# Side-chain recognition between a minibinder and a MurR/RpiR family regulator

The target is a MurR/RpiR family transcriptional regulator from Mammaliicoccus sciuri.

Target sequence: IDDTVHLIDHQELDKAVAYLKEVETIKIFGLYHNLMICEDFEMRMNQIGKTVKLCALEPHFEIEKSSKHTCAIFISYSGENQSILKLLPMLKKKHIPIIGLTSIGENTVTKYADSTLRISTREKLYSKISNFTTRDSISFLMDILYACVYGTDYDKHTDYKINIAKNFDNRMTHNKMIQEN

Starting minibinder: NRRRRRARRELKQLLDALIDRLEEFIRDLREELKESDDSGASDEYKEQLRRQLEFYEDQLRFFRRMRRA

In silico complex, binder last:
């Protein structure tokens, strides 16, 4: 049976958004190149009041120091990368909800994840669906997560983002007076 | 209100990109569903295409509503 049609499950998306909505801090785990895909997500979520940490350095330490208001996004296409798999039981021990981004099928990530979103490639989508790389799929999922979380309380998140922009503009005005060349 | 317009504009840009990608996926899924009917694909496969199409259409409506806000 072809599993490509399970790329975005409404129930799994709703669970992931609920976890992201309820926490103050979102920690992202995965190989470095996957974490770099998440930089825009980090910036955008910070602007609406969610702290995002790309846990490239010392992921074990990041897990141990996590507050109860933390959830994790765990990115592994294969779901079997030995260098990061040991982080999953550590996250479970700390009772940190896990949103897994992984390929179609069952793997170690799916065994641990509280919500699983599927990374797709051109081979896993219908032949006519665009040139969709693993990087594009991860970026698309992260954009969806941001937009959905934003939409859970549009006015609150907009007010927060405006307040951040106001504070930044005040600092830029001060710096411009110093830096006028 | 200048800052509110800027924040709204930035979100609308992201939503426009998401909407464009969803429209592309929906178009491709509708075409695949049409071809699967003509080719006699299994009922299970066609139902999976319909469910995925419904999901993307729901997300598109949600983001379009959010875009207009």
């Amino acid at each position: 049976i072809d599993d490509t049609v399970h790329l975005i499950d409404h129930q799994e998306l709703d669970k992931a958004v609920a976890y992201l909505k309820e926490v103050e801090t979102i920690k992202i785990f995965g190989l470095y190149h996957n974490l770099m895909i998440c930089e825009d997500f980090e910036m955008r979520m910070n602007q609406i009041g969610k702290t995002v940490k790309l846990c490239a350095l010392e992921p074990h330490f990041e897990i141990e120091k996590s507050s109860k208001h933390t959830c994790a996004i765990f990115i592994s296409y294969s779901g079997e990368n030995q260098s990061i798999l040991k982080l999953l039981p550590m996250l479970k021990k700390k009772h940190i909800p896990i949103i897994g981004l992984t390929s179609i099928g069952e793997n170690t990530v799916t065994k641990y994840a509280d919500s699983t979103l599927r990374i797709s490639t051109r081979e896993k989508l219908y032949s006519k669906i665009s040139n969709f790389t693993t990087r594009d799929s991860i970026s698309f999922l992260m954009d969806i997560l941001y937009a959905c979380v934003y939409g859970t309380d549009y006015d609150k998140h907009t007010d927060y983002k405006i307040n951040i922009a106001k504070n930044f503009d005040n600092r830029m005005t001060h710096n411009k007076m110093i830096q006028e060349n | 209100n200048r800052r509110r317009r800027r924040a709204r504009r930035e979100l609308k840009q992201l939503l426009d990109a998401l909407i464009d990608r969803l429209e592309e996926f929906i178009r491709d899924l509708r075409e695949e569903l049409k071809e699967s009917d003509d080719s006699g694909a299994s009922d299970e496969y066609k139902e999976q295409l319909r469910r995925q199409l419904e999901f993307y259409e729901d997300q598109l409506r949600f983001f379009r509503r959010m875009r207009r806000a």

All structures and outcomes described here were computed, and none has been verified by experiment.

## 1. Arg3Gln/Glu31Gln

Arg3, in the binder's first helix, lay against target Ile162, Ala165 and Lys166 and formed a salt bridge with Asp169. Glu31, in the same helix, had no lasting contact. Predicted binding strength for Arg3Gln/Glu31Gln seemed about level with the starting design, which was retained.

Gln3 still met target Ala165 and Lys166 and hydrogen-bonded to Asp169, while Gln31 stayed free. A neutral hydrogen bond could apparently stand in for the charge pair.

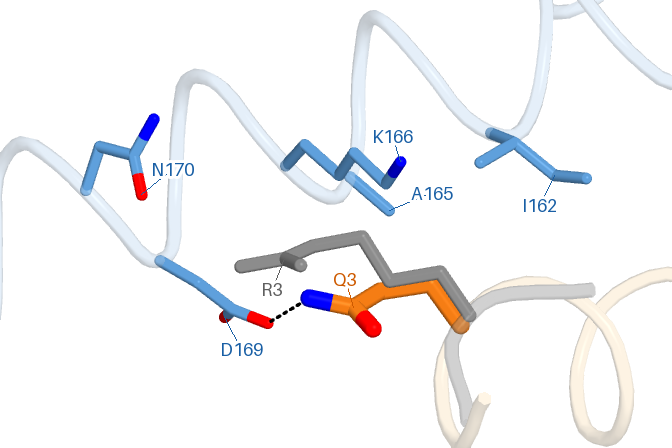
Arg3Gln near target Ala165, Lys166 and Asp169, with the old side chain gray, the new one orange and target residues blue. Only one of the repeated predictions is pictured each time, with dashes for its possible hydrogen bonds; the discussion ignores those that don't recur across predictions.

## 2. Arg3Gln/Arg4Tyr/Ala7Arg

Next to Arg3, binder Arg4 touched target Thr158 and Ile162 and paired with Asp159, while Ala7 sat against Lys161. As a variant of the starting design, Arg3Gln/Arg4Tyr/Ala7Arg was predicted to be a far weaker binder and was dropped.

The model could not place it reliably. Since Gln3 had been tolerated, suspicion fell on the other mutations: tyrosine cannot form a salt bridge, and arginine at position 7 would bring bulk and like charge toward target Lys161.

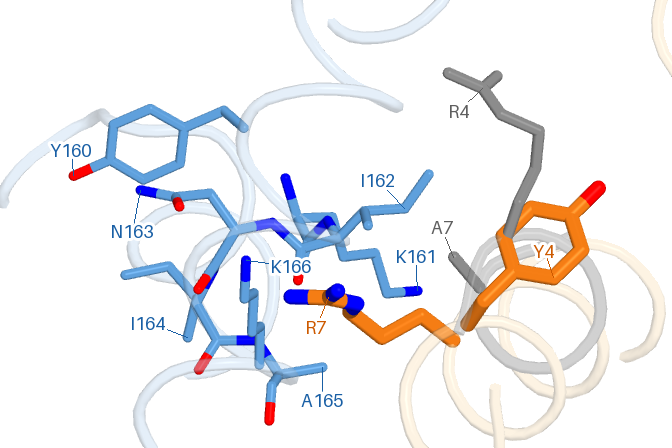
Arg4Tyr and Ala7Arg laid onto the earlier design's pose, near target Lys161, Ile162 and Ala165.

## 3. Leu18Gln

Leu18, midway along the binder's first helix, rested on target Phe140, Asp143 and Ile144. With Leu18Gln, the modelled association seemed to deteriorate sharply, and leucine stayed.

No dependable pose emerged. Glutamine is close to leucine in size, but its amide needs hydrogen-bond partners that phenylalanine and isoleucine side chains cannot supply. This site probably required a nonpolar residue.

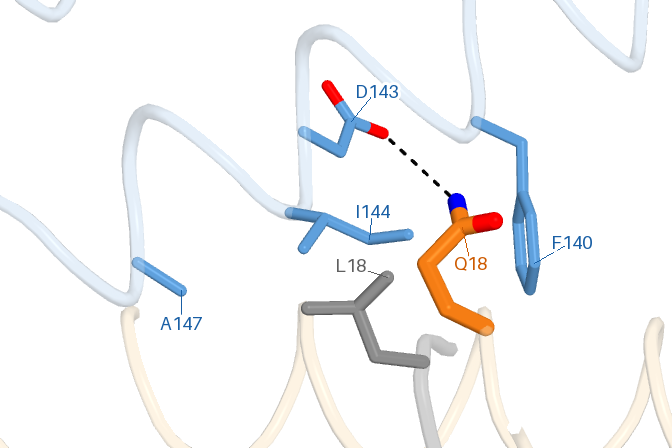
Leu18Gln beside target Phe140, Asp143 and Ile144.

## 4. Phe63Trp

Phe63, in the binder's second helix, covered target Ala147 and Cys148. Predicted affinity after Phe63Trp stood below that of the starting design, and the mutation was discarded.

The mutant's placement was uncertain. Small target residues let a neighboring ring approach the helix closely, and the larger indole may not have fitted that space.

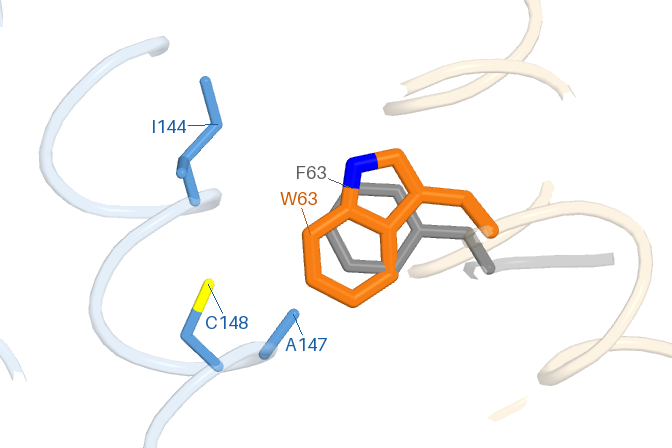
Phe63Trp near target Ile144, Ala147 and Cys148.

## 5. Met66Thr

Near the end of the binder's second helix, Met66 reached target Tyr150 and Gly151. Computed binding strength for Met66Thr seemed lower than for the starting design, so methionine remained.

The model settled on no clear arrangement. Threonine is short, polar and less suited to helices, and plausibly could not fill the hollow that a glycine leaves in the target's surface.

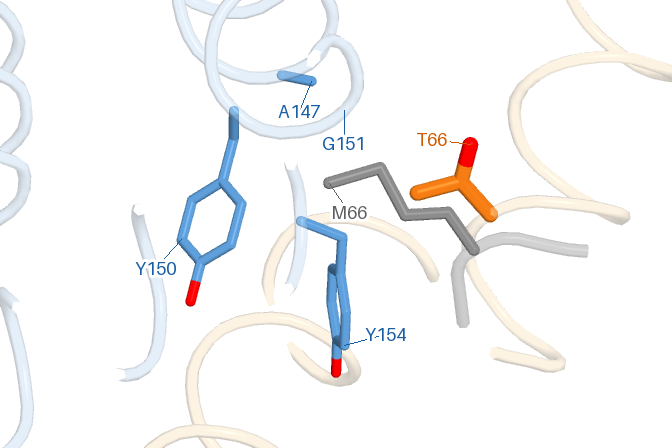
Met66Thr near target Tyr150, Gly151 and Tyr154.

## 6. Arg21Tyr/Gln48Ile/Phe63Leu

Binder Arg21, in the first helix, lay across target Phe132 and Phe140. In the second helix, Gln48 grazed target His6 and Phe63 covered Ala147 and Cys148. This mutant was predicted to be a weaker binder than the starting design and was set aside.

The binder shifted. Tyr21 kept only target Phe132, Ile48 had no regular partner, and Leu63 moved to Phe140. Binder Phe62 picked up target Leu13, and Met66 picked up Cys148. The original fit may have depended on the shapes of Arg21 or Phe63, but their effects could not be separated.

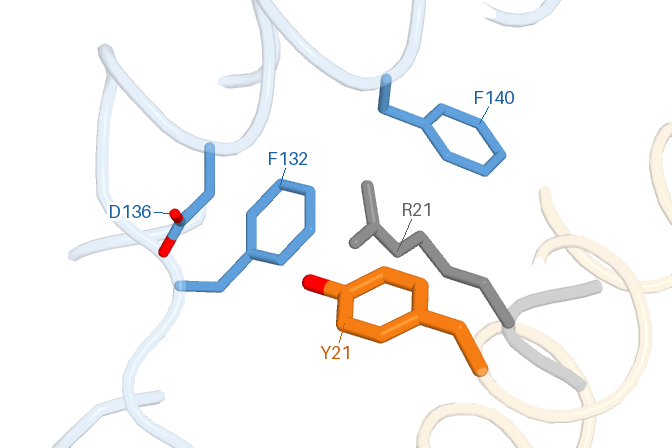
Arg21Tyr near target Phe132, Asp136 and Phe140.

## 7. Arg3Gly/Gln59Trp

Binder Arg3 held its salt bridge to target Asp169, while Gln59, in the second helix, only brushed His10 and Leu13. With Arg3Gly/Gln59Trp, the predicted association seemed to deteriorate, and neither mutation was kept.

In a displaced pose, Trp59 met target Leu13, Ile144 and Cys148, while Gly3 retained just a slight contact with Ile162. Glycine removed the link to Asp169 and may have frayed the helix, and the indole may have pushed the binder aside.

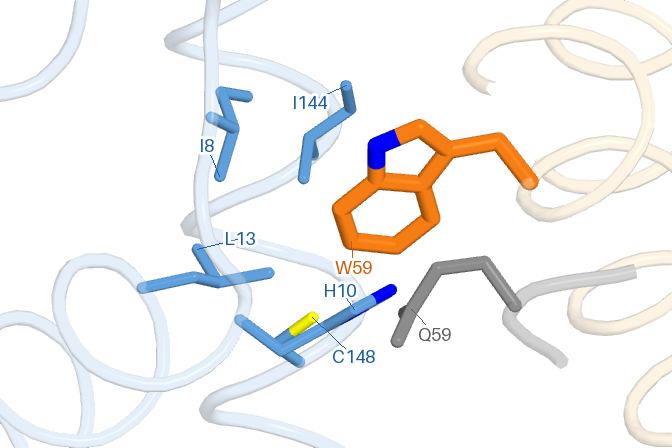
Gln59Trp among target Leu13, Ile144 and Cys148.

## 8. Glu35Ala/Gln52Ala/Phe55Ala

Glu35, late in the binder's first helix, paired with target Lys128. In the second helix, Gln52 skimmed target Leu7, and Phe55 lay on Ile8, Asp9 and His10. Modelled affinity after the alanine mutations stood roughly level with that of the starting design, which was retained.

Ala35 lost the salt bridge, Ala52 grazed target Val5, and Ala55 brushed Ile8 and His10. Binder Tyr56 gained a contact with target Leu7, perhaps compensating. The original contacts, largely with target loops, appeared dispensable.

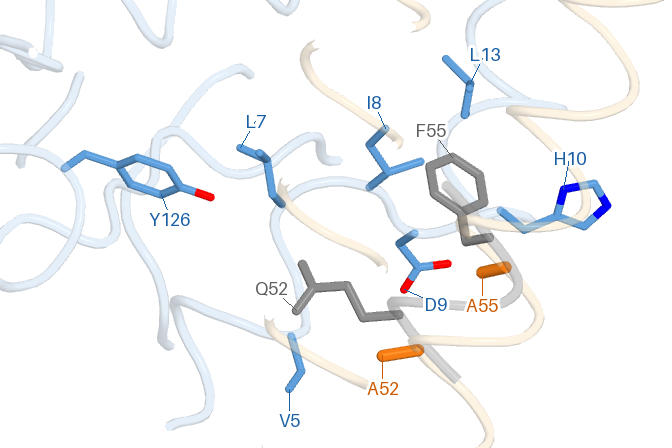
Gln52Ala and Phe55Ala near target Val5, Leu7, Ile8 and His10.

## 9. Glu32Asp

Glu32, in the binder's first helix, had no persistent contact with the target. Predicted binding strength for Glu32Asp seemed higher than for the starting design, making it the best design so far.

Asp32 came lightly against target Lys124. The shorter side chain may have placed its negative charge more favorably, but so faint a contact did not really explain the gain.

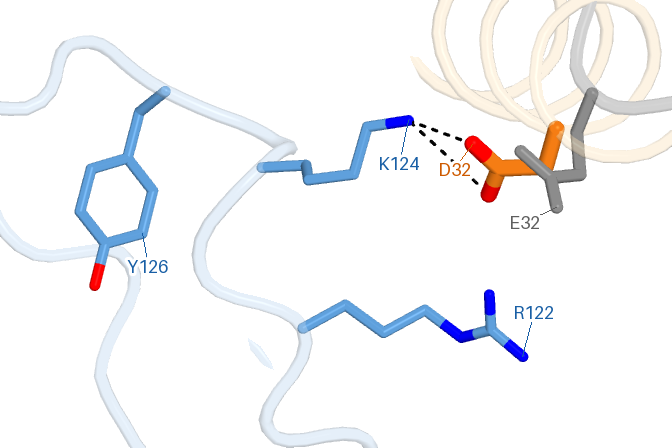
Glu32Asp near target Arg122, Lys124 and Tyr126.

## 10. Leu11Phe/Met66Leu

Leu11, in the binder's first helix, touched target Tyr150 and Tyr154, and Met66 lay nearby on Tyr150 and Gly151. As a variant of the best design so far, Leu11Phe/Met66Leu was computed to be a weaker binder and was not adopted.

Phe11 added target Ala147, but Leu66 only grazed Ala147 and Gly151, and the binder moved. Its Arg8 gained target Tyr154 and its Tyr56 gained Phe140, while Ala7 lost Lys161 and Phe55 lost His10 and Leu13. Reshaping both residues over the same patch may have unseated the helices in this background.

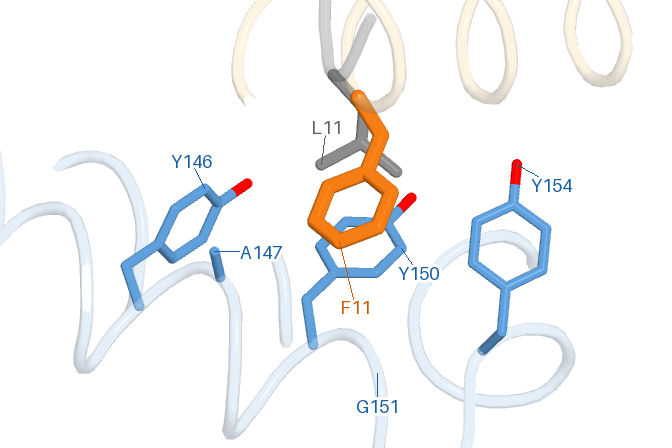
Leu11Phe among target Ala147, Tyr150 and Tyr154.

## 11. Leu15Met/Phe62Leu

Leu15, in the binder's first helix, just reached target Ala147, and Phe62, in the second, rested on Cys148. With Leu15Met/Phe62Leu, the modelled association seemed to deteriorate greatly, and both were discarded.

Met15 made no lasting contact, and Leu62 met target Leu13 in an altered pose. Binder Phe55, Phe63 and Met66 lost target Leu13, Ala147 and Tyr150, respectively. Either mutation could have disturbed the seating of the second helix.

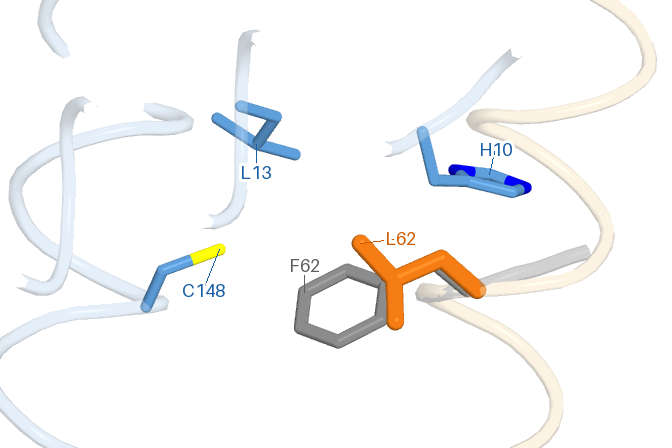
Phe62Leu near target His10, Leu13 and Cys148, with the old binder laid onto the new pose.

## 12. Leu14Asn/Phe55Leu/Ala69Asp

Leu14, in the binder's first helix, lay against target Asp143 and Tyr146. Binder Phe55 touched target Asp9, His10 and Leu13, and the terminal Ala69 touched Tyr154. Predicted affinity after these mutations stood far below that of the best design so far, and none was kept.

No trustworthy pose was found. Position 55 had tolerated alanine, so the likelier causes were polar asparagine replacing a well-seated leucine, or a new charge beside target Tyr154.

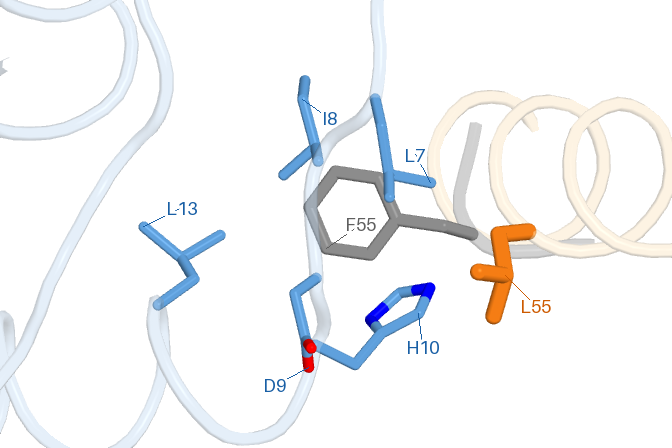
Phe55Leu near target Asp9, His10 and Leu13.

## 13. Gln59Trp

In the best design so far, binder Gln59 lightly touched target His10, Leu13 and Cys148. Computed binding strength for Gln59Trp alone seemed much lower, and glutamine stayed.

Trp59 pressed on target Leu13, the pose changed, and binder Phe25 lost target Phe140. As in mutant 7, the indole probably acted as a wedge, making a local contact at the expense of the wider fit.

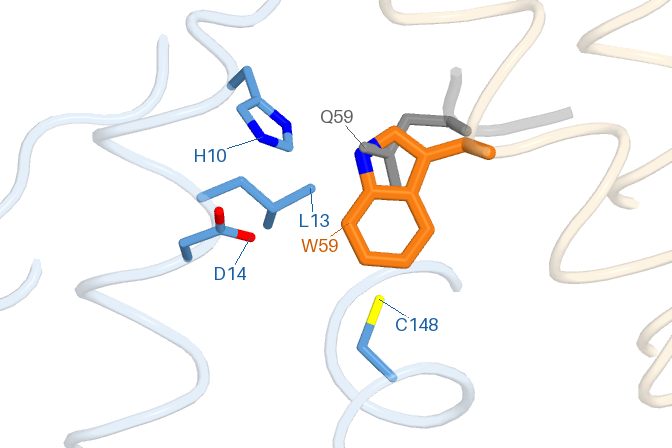
Gln59Trp near target His10, Leu13 and Cys148.

## 14. Arg51Leu/Glu54Leu

In the binder's second helix, Arg51 lay on target His6, and Glu54 grazed His10. As a variant of the best design so far, Arg51Leu/Glu54Leu was predicted to be a much weaker binder and was dropped.

Leu51 met target Val5, Leu54 brushed Asp2, and binder Phe55 lost target Leu13. The largely polar start of the target chain may have offered leucines little burial, although the contacts did not account for so large a loss.

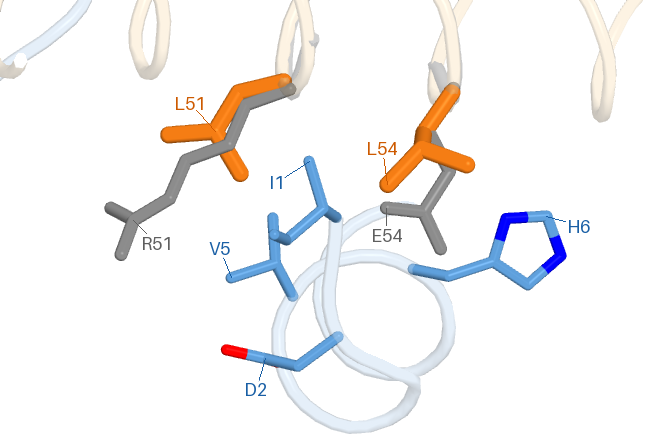
Arg51Leu/Glu54Leu near target Asp2, Val5 and His6, with the old binder laid onto the new pose.

## 15. Leu11Phe/Leu22Phe

Along the binder's first helix, Leu11 touched target Tyr150 and Tyr154, and Leu22 touched Phe140. With Leu11Phe/Leu22Phe, the predicted association seemed to improve, and this mutant became the best design so far.

Phe11 extended its contacts to target Tyr146 and Ala147, and Phe22 spanned Phe140 and Ile144. Binder Phe55, Phe63 and Met66 gave up target Asp9, Ala147 and Tyr150, respectively. Broader rings on this aromatic surface plausibly outweighed those losses. Since Phe11 also appeared in mutant 10, its value may have depended on the accompanying mutation.

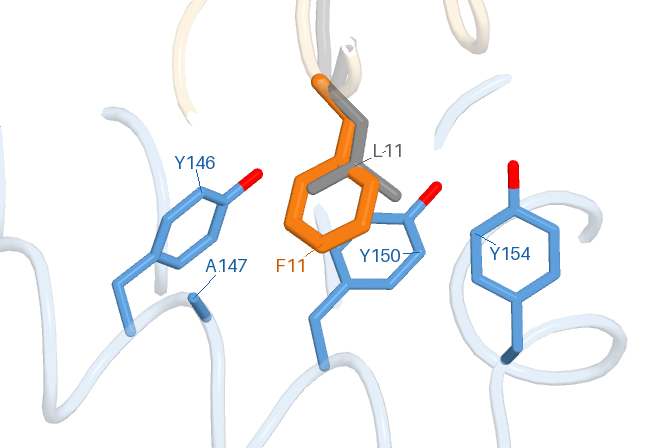
Leu11Phe among target Tyr146, Ala147, Tyr150 and Tyr154.

## 16. Lys12Arg/Met66Leu/Ala69Gln

Lys12, in the binder's first helix, grazed target Tyr154. Binder Met66 now only skimmed target Ala147, Gly151 and Tyr154, while Ala69 rested on Tyr154. Modelled affinity after these mutations stood above that of the best design so far, and all were carried forward.

Arg12 had no stable contact, Leu66 settled onto target Gly151 and Tyr154, and Gln69 remained on Tyr154. Farther away, binder Arg21 gained target Phe132, Phe25 gained Ile129, and Asp28 formed a salt bridge with Lys128. Phe11 and Leu66, unfavorable together in mutant 10, were now accommodated, perhaps because the other mutations had changed how the binder sat.

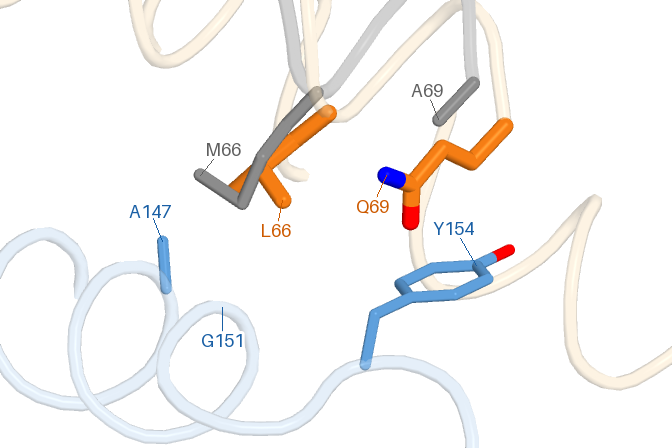
Met66Leu and Ala69Gln near target Ala147, Gly151 and Tyr154.

## 17. Tyr56Asn

Tyr56, in the binder's second helix, made glancing contacts with target His6, Ile8 and Phe140. Predicted binding strength for Tyr56Asn seemed about level with the best design so far, so tyrosine was retained.

Asn56 had no regular partner. Binder Gln48 and Gln52 gained target Val5 and His6, respectively, and Asp58 hydrogen-bonded to His10. Meanwhile, binder Arg3 lost target Ala165, and Asp28 and Glu31 lost their salt bridges to Lys128. These exchanges may have balanced out.

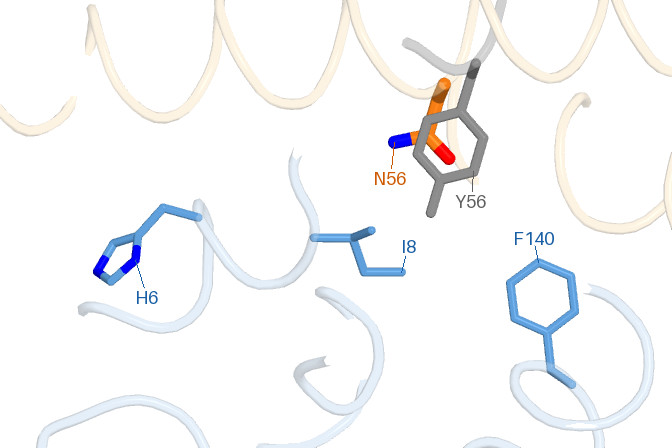
Tyr56Asn near target His6, Ile8 and Phe140.

## What the target wants from a binder

The best design overall was mutant 16, carrying Leu11Phe/Lys12Arg/Leu22Phe/Glu32Asp/Met66Leu/Ala69Gln. It had a confidently modelled interface and was predicted to bind far better than the starting design.

Final sequence: NRRRRRARREFRQLLDALIDRFEEFIRDLREDLKESDDSGASDEYKEQLRRQLEFYEDQLRFFRRLRRQ

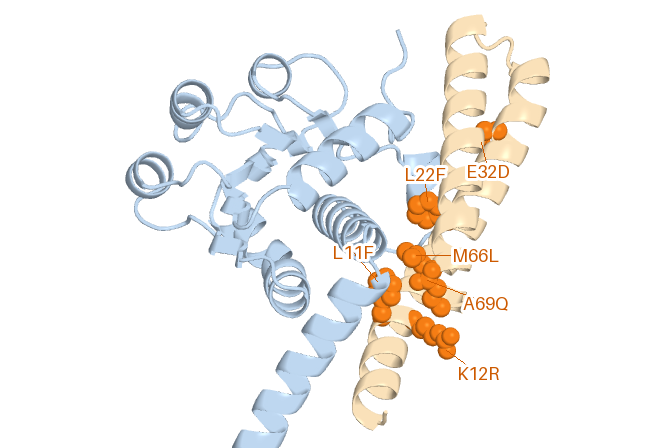
The whole final complex, with the target pale blue, the binder pale orange and side chains that differ from the start as orange spheres.

The predictions favored a nonpolar stripe along the binder's first helix, with Phe11, Leu14, Leu18, Phe22 and Phe25 covering the target surface from Tyr154 to Phe140 and Ile129. Leu18 had the clearest individual support, while the phenylalanines at 11 and 22 were favored as a pair. On the second helix, Phe62, Phe63 and a long nonpolar residue at 66 suited the small target residues Ala147, Cys148 and Gly151.

Around this core, the favored design paired binder Arg3 with target Asp169, Arg4 with Asp159, Glu10 with Lys161, and Asp28 and Glu31 with Lys128. It also kept a small residue at position 7 and preferred aspartate at 32. Binder positions 35, 52, 55 and 56 tolerated smaller side chains, and position 3 accepted glutamine.

The predictions disfavored glutamine at binder position 18, threonine at 66, tryptophan at 59 or 63, and leucines together at 51 and 54. Every mutant that shifted the pose was predicted to bind more weakly, even when it gained contacts, so the favored side chains were those that filled the surface while leaving both helices in place.